# Recognition of an archaeal peroxiredoxin by a helical minibinder

The starting design was a 91-residue minibinder set against a mostly helical surface of an archaeal peroxiredoxin.

Target sequence: MNDKVLFVFMTGRENMAKLLANIGMAGKIKSVDPNITVEMIFLTPAVEVLNKKQVIFRPIIDTIKDAKKVGVKVVACEVAMKNVGLDKEDIEDGLVDEYAPIGGIYVLNKIKEGYEVLTI

Starting binder sequence: MNEEVIRELEELMDKGELSREEAIEFIRRHMNEVDEEIREEAEKMLRRLEEGEEIDEDKLQAFILVLGYAAYMGGEASESHKEYLRKLANQ

Predicted structure:
Amino acid sequence: MNDKVLFVFMTGRENMAKLLANIGMAGKIKSVDPNITVEMIFLTPAVEVLNKKQVIFRPIIDTIKDAKKVGVKVVACEVAMKNVGLDKEDIEDGLVDEYAPIGGIYVLNKIKEGYEVLTI
Amino acid sequence: MNEEVIRELEELMDKGELSREEAIEFIRRHMNEVDEEIREEAEKMLRRLEEGEEIDEDKLQAFILVLGYAAYMGGEASESHKEYLRKLANQ
Repeated sequence: MNDKVLFVFMTGRENMAKLLANIGMAGKIKSVDPNITVEMIFLTPAVEVLNKKQVIFRPIIDTIKDAKKVGVKVVACEVAMKNVGLDKEDIEDGLVDEYAPIGGIYVLNKIKEGYEVLTI
Repeated sequence: MNEEVIRELEELMDKGELSREEAIEFIRRHMNEVDEEIREEAEKMLRRLEEGEEIDEDKLQAFILVLGYAAYMGGEASESHKEYLRKLANQ
């Protein structure tokens, strides 16, 4: 089994502590074993936390940036962004590695590629 | 990692509001669980709260979240998180 993990975030501002801890865990997993592929994708309503203009989200964004530094890939769902009114200019340049048009299709494709999926 | 801190954070913030007294209690409980640089900023914030200073609730929640996360991570924080704490404690 190739170790490939996809974190699917659907928890948003209703539980910031849970979201922050699990983003940190994704980074920790990658740090412990750099050969593991780790991605995270933000769906509705979690994708809202990528908004750089909201003070309350800064700790989350900074934790995402820490995870990226160790090689975690960050994906945002465009449908989810539309659902919460999030525009690309609301997101820091370089924070999102890939914008998936439809998050569910992205997740399905990763399942087919042998990813273990953790839904948060 | 101290999983209790994350559960405590979840319970504290689940109400959608954070009182000054709740913030003071959280800081006092956890400030000695973090590295000195982080503790210094927590002491500044604690002093401001104890003196009755009005602090924006979103900023206070963000401060508490980062402090708790540092305690969860064994006392350390990223440079970005440390800079953010300094900004919040000194504004």

Binder helix 4 lay at the centre of the interface, where Ala62, Leu65, Val66 and Tyr69 covered a nonpolar patch formed by target Met16, Ala17, Leu20, Ala21, Ile56 and Pro59. On one side, Leu9 and Glu10 of binder helix 1 met target Ala17 and Asn15, respectively.

The other side was more polar. Binder Ser78, in a loop, hydrogen-bonded to target Asp66. In binder helix 5, Ser80 rested against target Asp62, while His81 hydrogen-bonded to target Thr63 and the backbone of Pro59. Binder Tyr84 lay over target Arg58 and Pro59 and made a hydrogen bond to the backbone of Val55.

All structures and outcomes described here came from computation, not from measurement. Each mutant was made from the running best, initially the starting design, and compared with it.

## Around target Val55 and Ala17

The substitution K59M was predicted to be severely damaging. Binder Lys59, in helix 4, had only grazed target Val55, yet with methionine there the binder could not be placed reliably on the target. So marginal a contact did not explain so large an effect, and lysine was retained.

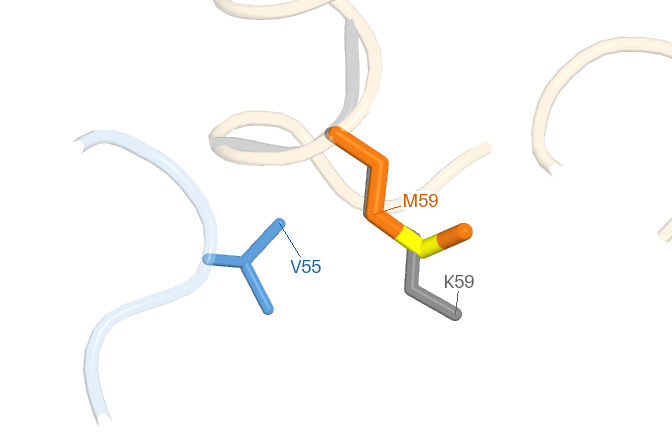
K59M beside target Val55, with the old side chain in gray, the new one in orange and the target residue in blue. In every panel, a dashed line is a polar contact in that particular model; a bond that most other predictions lack is treated as absent in the text.

Y84M left predicted affinity essentially unchanged. Methionine preserved the packing of this helix 5 position against target Arg58 and Pro59 but gave up the hydrogen bond to the Val55 backbone. This suggested that nonpolar coverage mattered more here than the tyrosine hydroxyl. The substitution was not carried forward.

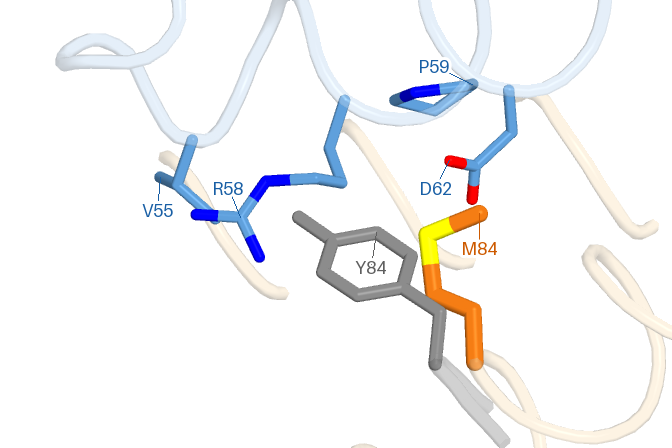
Y84M with target Val55, Arg58, Pro59 and Asp62.

With I6L, predicted affinity increased. In binder helix 1, isoleucine had scarcely reached target Ala17 and Ala21, whereas leucine settled against both. The two side chains are isomers, but leucine branches farther from the backbone, which probably brought its methyl groups within reach of the short alanines. This mutant became the running best.

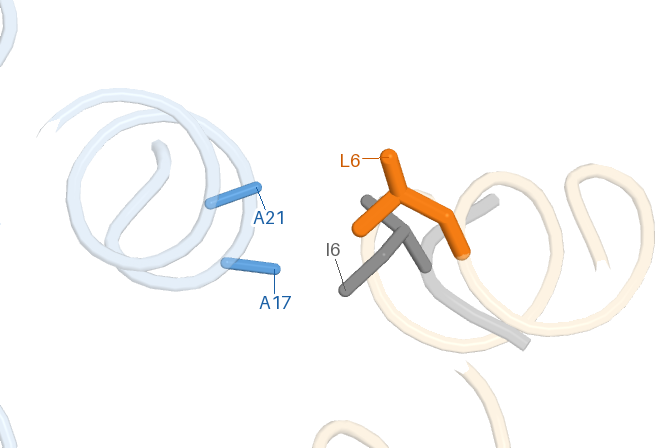
I6L opposite target Ala17 and Ala21.

## The charged flank and the nonpolar centre

The calculation disfavored S80K. Both serine and lysine lay against target Asp62 from binder helix 5, and no salt bridge appeared despite the opposite charges. Lysines on the same target helix, including Lys69, may have made another positive charge unwelcome, although the contacts did not establish a cause. Ser80 was kept.

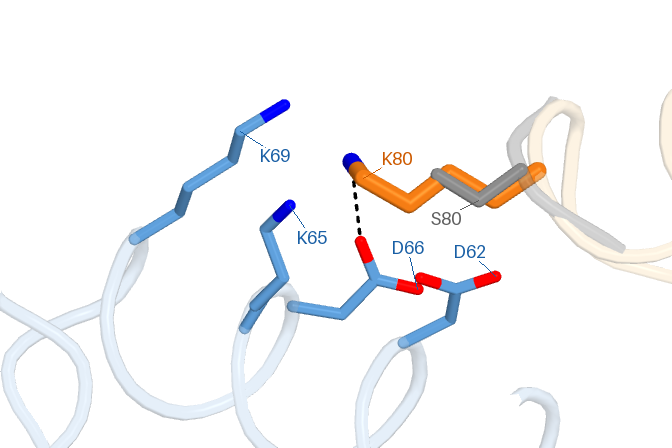
S80K with target Asp62, Lys65, Asp66 and Lys69.

Predicted affinity decreased sharply with L65W. Binder Leu65 had occupied the middle of the nonpolar patch, touching target Met16, Ala17, Leu20 and Pro59, and the mutant yielded no dependable model of the complex. The indole ring was probably too large for the space that leucine filled. The running best was unchanged.

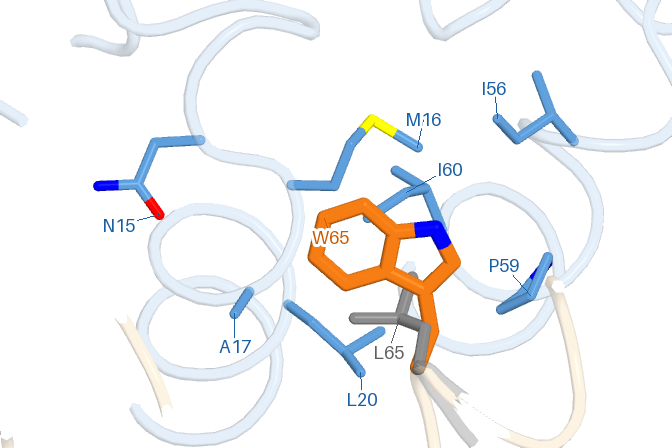
L65W among target Asn15, Met16, Ala17, Leu20, Ile56, Pro59 and Ile60.

K87E was predicted to be advantageous. Lys87, in binder helix 5, had made no consistent contact with the target, but glutamate formed a salt bridge with target Arg58. Reversing the charge plausibly replaced a mild repulsion with an attraction at the rim of the interface. The running best now carried I6L+K87E.

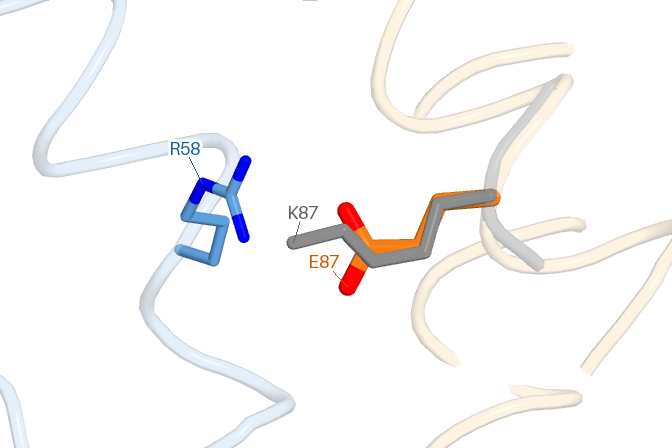
K87E and target Arg58.

On this background, Y84L was favored by the calculation. Leucine, like methionine earlier, stayed against target Arg58 and Pro59 without the hydrogen bond to Val55. New contacts also appeared elsewhere: binder Asp58 met target Ile56, binder Lys59 closed on target Val55, and binder Ser80 hydrogen-bonded to target Asp66. The compact side chain may have let helices 4 and 5 seat more closely. The running best became I6L+Y84L+K87E.

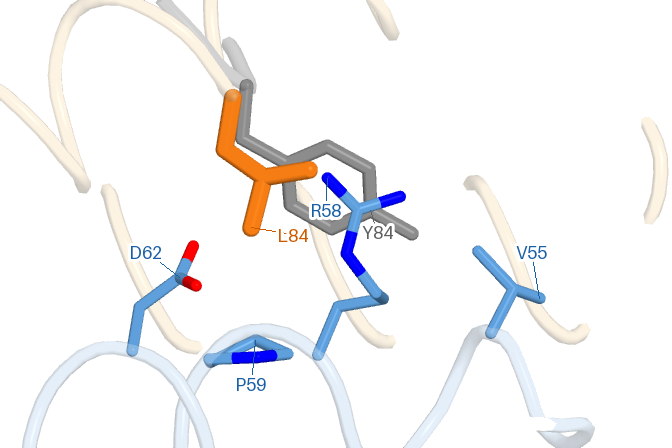
Y84L with target Val55, Arg58, Pro59 and Asp62.

L65W was then made in the new running best, and predicted affinity decreased, though less steeply than before. Tryptophan touched target Met16, Ala17 and Leu20 but lacked leucine's contact with Pro59.

The disturbance extended to binder helix 1, where Leu6 lost target Ala21, Leu9 lost target Ala17, and Glu10 shifted from target Asn15 to Ala17. Excess bulk at the centre apparently displaced the neighbouring helix from its usual seat. Leu65 was retained.

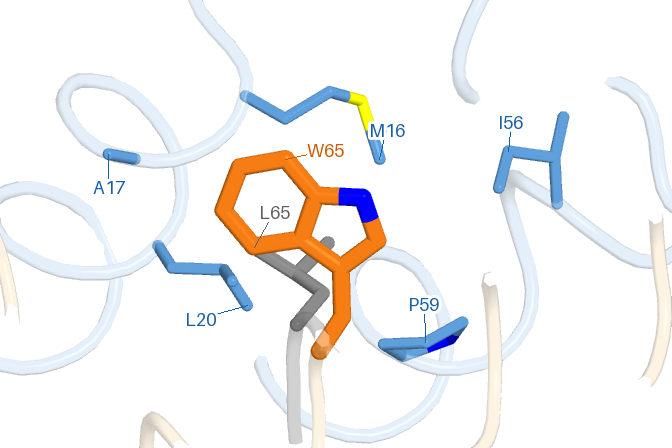
L65W with target Met16, Ala17, Leu20, Ile56 and Pro59.

## Around target Ile56 and Pro59

Q61K was predicted to be tolerated, with no clear gain or loss. In the running best, Gln61 of binder helix 4 leaned on target Ile56, and lysine did the same. The contact probably relied on the methylene groups common to both side chains more than on their polar ends. Glutamine stayed.

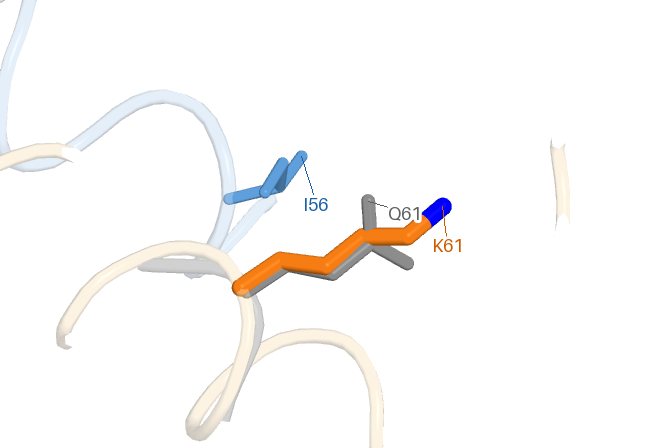
Q61K next to target Ile56.

The L84M mutant was disfavored by the calculation. Methionine maintained the contacts with target Arg58 and Pro59 and even reached Asp62, so a wider reach did not itself bring an advantage. Its flexible chain may have cost more to order, or fitted less snugly than branched leucine. This agreed with the earlier comparisons, in which methionine had only matched tyrosine and leucine had surpassed it. Leu84 was kept.

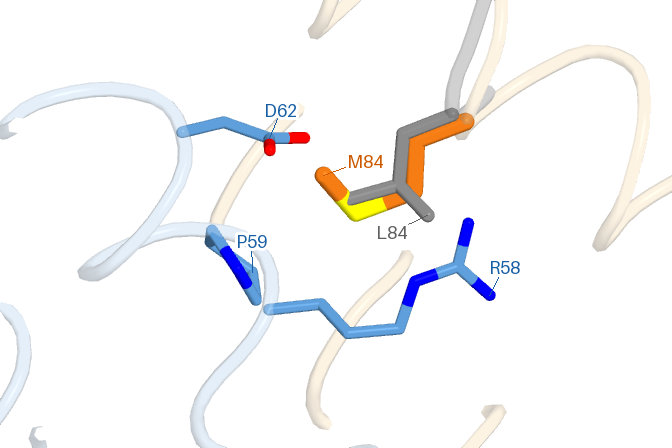
L84M with target Arg58, Pro59 and Asp62.

H81F brought a large decrease in predicted affinity. Binder His81 had hydrogen-bonded to target Thr63 and the backbone of Pro59. Phenylalanine lay against target Leu20, Pro59 and Asp62, but its ring had no nitrogen atoms with which to make those bonds. The likely cost was that polar groups on the target were covered without being given a partner. Histidine remained in the running best.

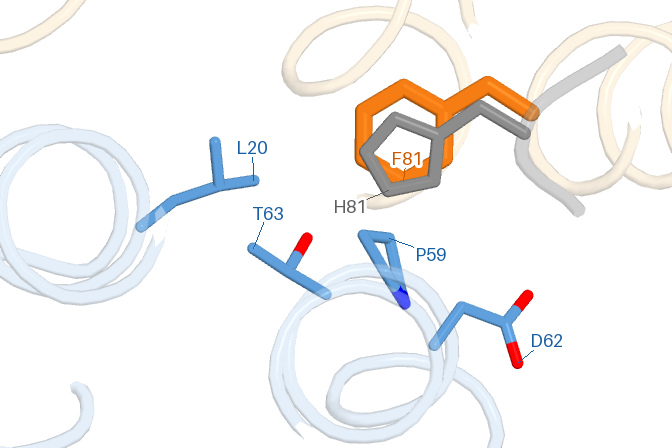
H81F among target Leu20, Pro59, Asp62 and Thr63.

The calculation was indifferent to L65M. Methionine held the contacts with target Met16, Leu20 and Pro59, though not with Ala17. Taken with the tryptophan mutants, this suggested that the central site could accept a pliable nonpolar chain of roughly leucine's volume more readily than a large rigid ring. The substitution was not adopted.

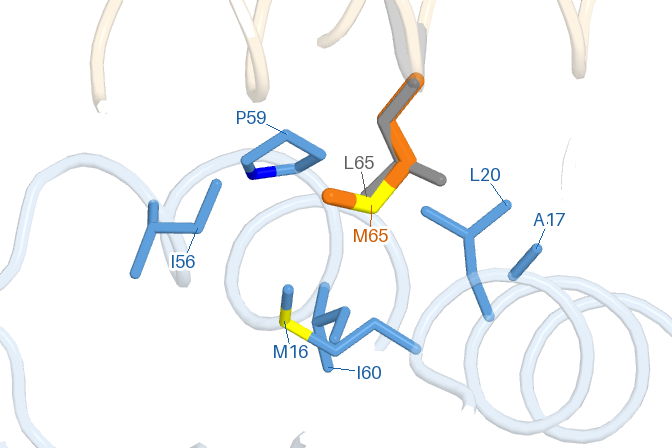
L65M with target Met16, Ala17, Leu20, Ile56, Pro59 and Ile60.

## The rim of the interface

S78Y was predicted to be damaging. Ser78, in the binder loop, had hydrogen-bonded to target Asp66, whereas tyrosine merely rested against it. Binder His81 also lost its bond to the backbone of target Pro59. Tyrosine carries its hydroxyl much farther from the main chain, so it probably overshot the carboxylate while its ring unsettled the nearby polar contacts. Serine was retained.

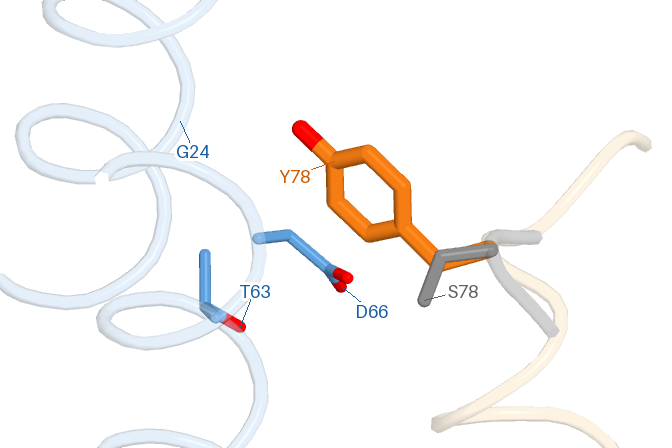
S78Y with target Gly24, Thr63 and Asp66.

Predicted affinity stayed about level with Q61R. Arginine lay against target Ile56, as glutamine and lysine had, which supported the view that binder position 61 was fairly insensitive to the group at the end of a long polar side chain. The running best kept Gln61.

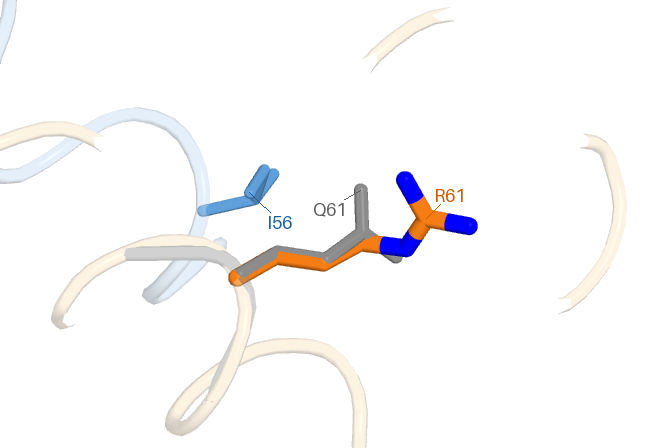
Q61R next to target Ile56.

With E87Y, predicted affinity decreased. The salt bridge to target Arg58 disappeared, and tyrosine found no lasting partner in its place. The hydrogen bond from binder His81 to the backbone of target Pro59 was lost as well, suggesting that the charge pair had helped hold helix 5 in position. Glu87 stayed.

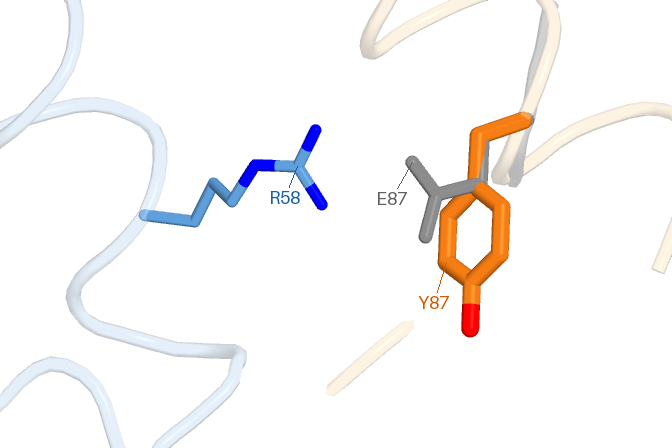
E87Y and target Arg58.

## The nonpolar face of binder helix 4

The calculation disfavored Y69F. Phenylalanine covered target Leu20 and Ala21 just as binder Tyr69 had, so the contacts did not explain the difference. The hydroxyl may have contributed through solvation or the binder's own structure, and tyrosine was kept.

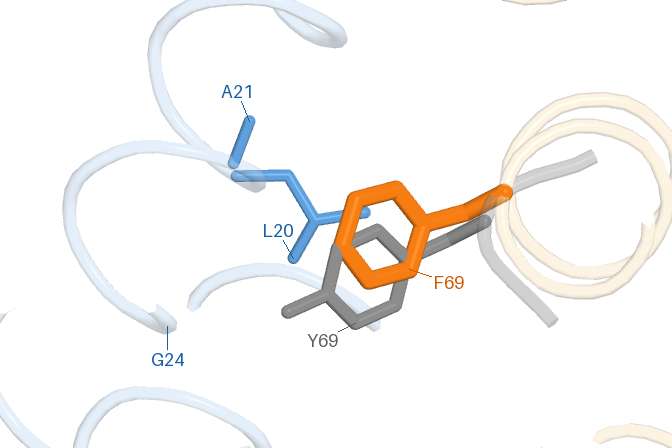
Y69F with target Leu20, Ala21 and Gly24.

A62V was predicted to be highly damaging. In the running best, binder Ala62 sat against target Pro59. Valine reached Ile56 as well, and binder His81 gained a contact with target Leu20, but binder Asp58 and Lys59 came away from target Ile56 and Val55. The added methyl groups probably acted as a wedge where the helices approached closely, lifting the adjacent turn of helix 4. Alanine was retained.

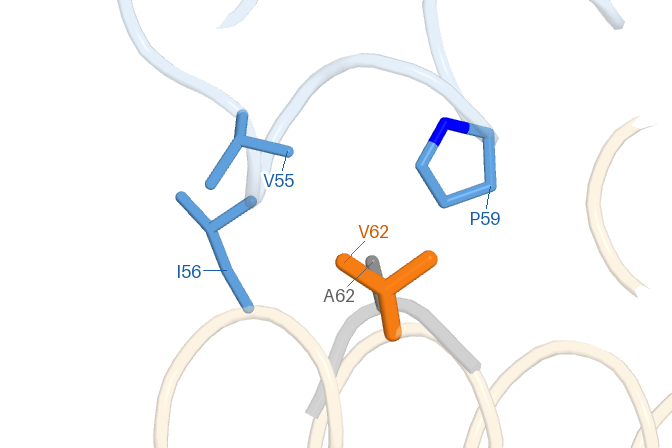
A62V with target Val55, Ile56 and Pro59.

## The interface as a whole

The best design of the series carried I6L+Y84L+K87E. The calculation favored it strongly over the starting design, and its interface was modelled with confidence.

Final binder sequence: MNEEVLRELEELMDKGELSREEAIEFIRRHMNEVDEEIREEAEKMLRRLEEGEEIDEDKLQAFILVLGYAAYMGGEASESHKELLRELANQ

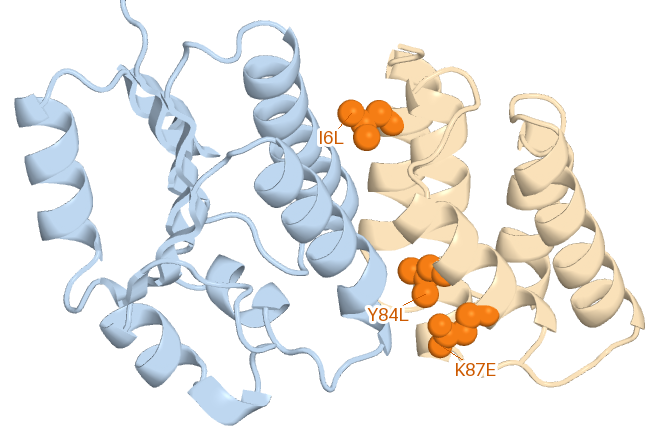
The final complex, with the target in pale blue, the binder in pale orange and the side chains changed by I6L+Y84L+K87E as orange spheres.

Over the target's nonpolar patch, the predictions favored side chains of closely matched size. On the binder, this meant leucine or methionine at position 65, a small alanine at 62 against target Pro59, and leucine at 6 over target Ala17 and Ala21. Tyrosine was preferred to phenylalanine at 69, and leucine to tyrosine or methionine at 84. Binder Leu9 and Val66 also covered the patch but were never varied.

Along the polar flank, the predictions favored specific partners: binder His81 for target Thr63 and the Pro59 backbone, serines at binder positions 78 and 80 for target Asp66, and binder Glu87 for target Arg58. Binder position 61 accepted glutamine, lysine or arginine, whereas lysine was much preferred to methionine at 59.

The changes to avoid, by these predictions, were a tryptophan at binder position 65, added bulk at 62 or 78, a lysine at 80, and loss of the hydrogen-bonding ring at 81 or the negative charge at 87.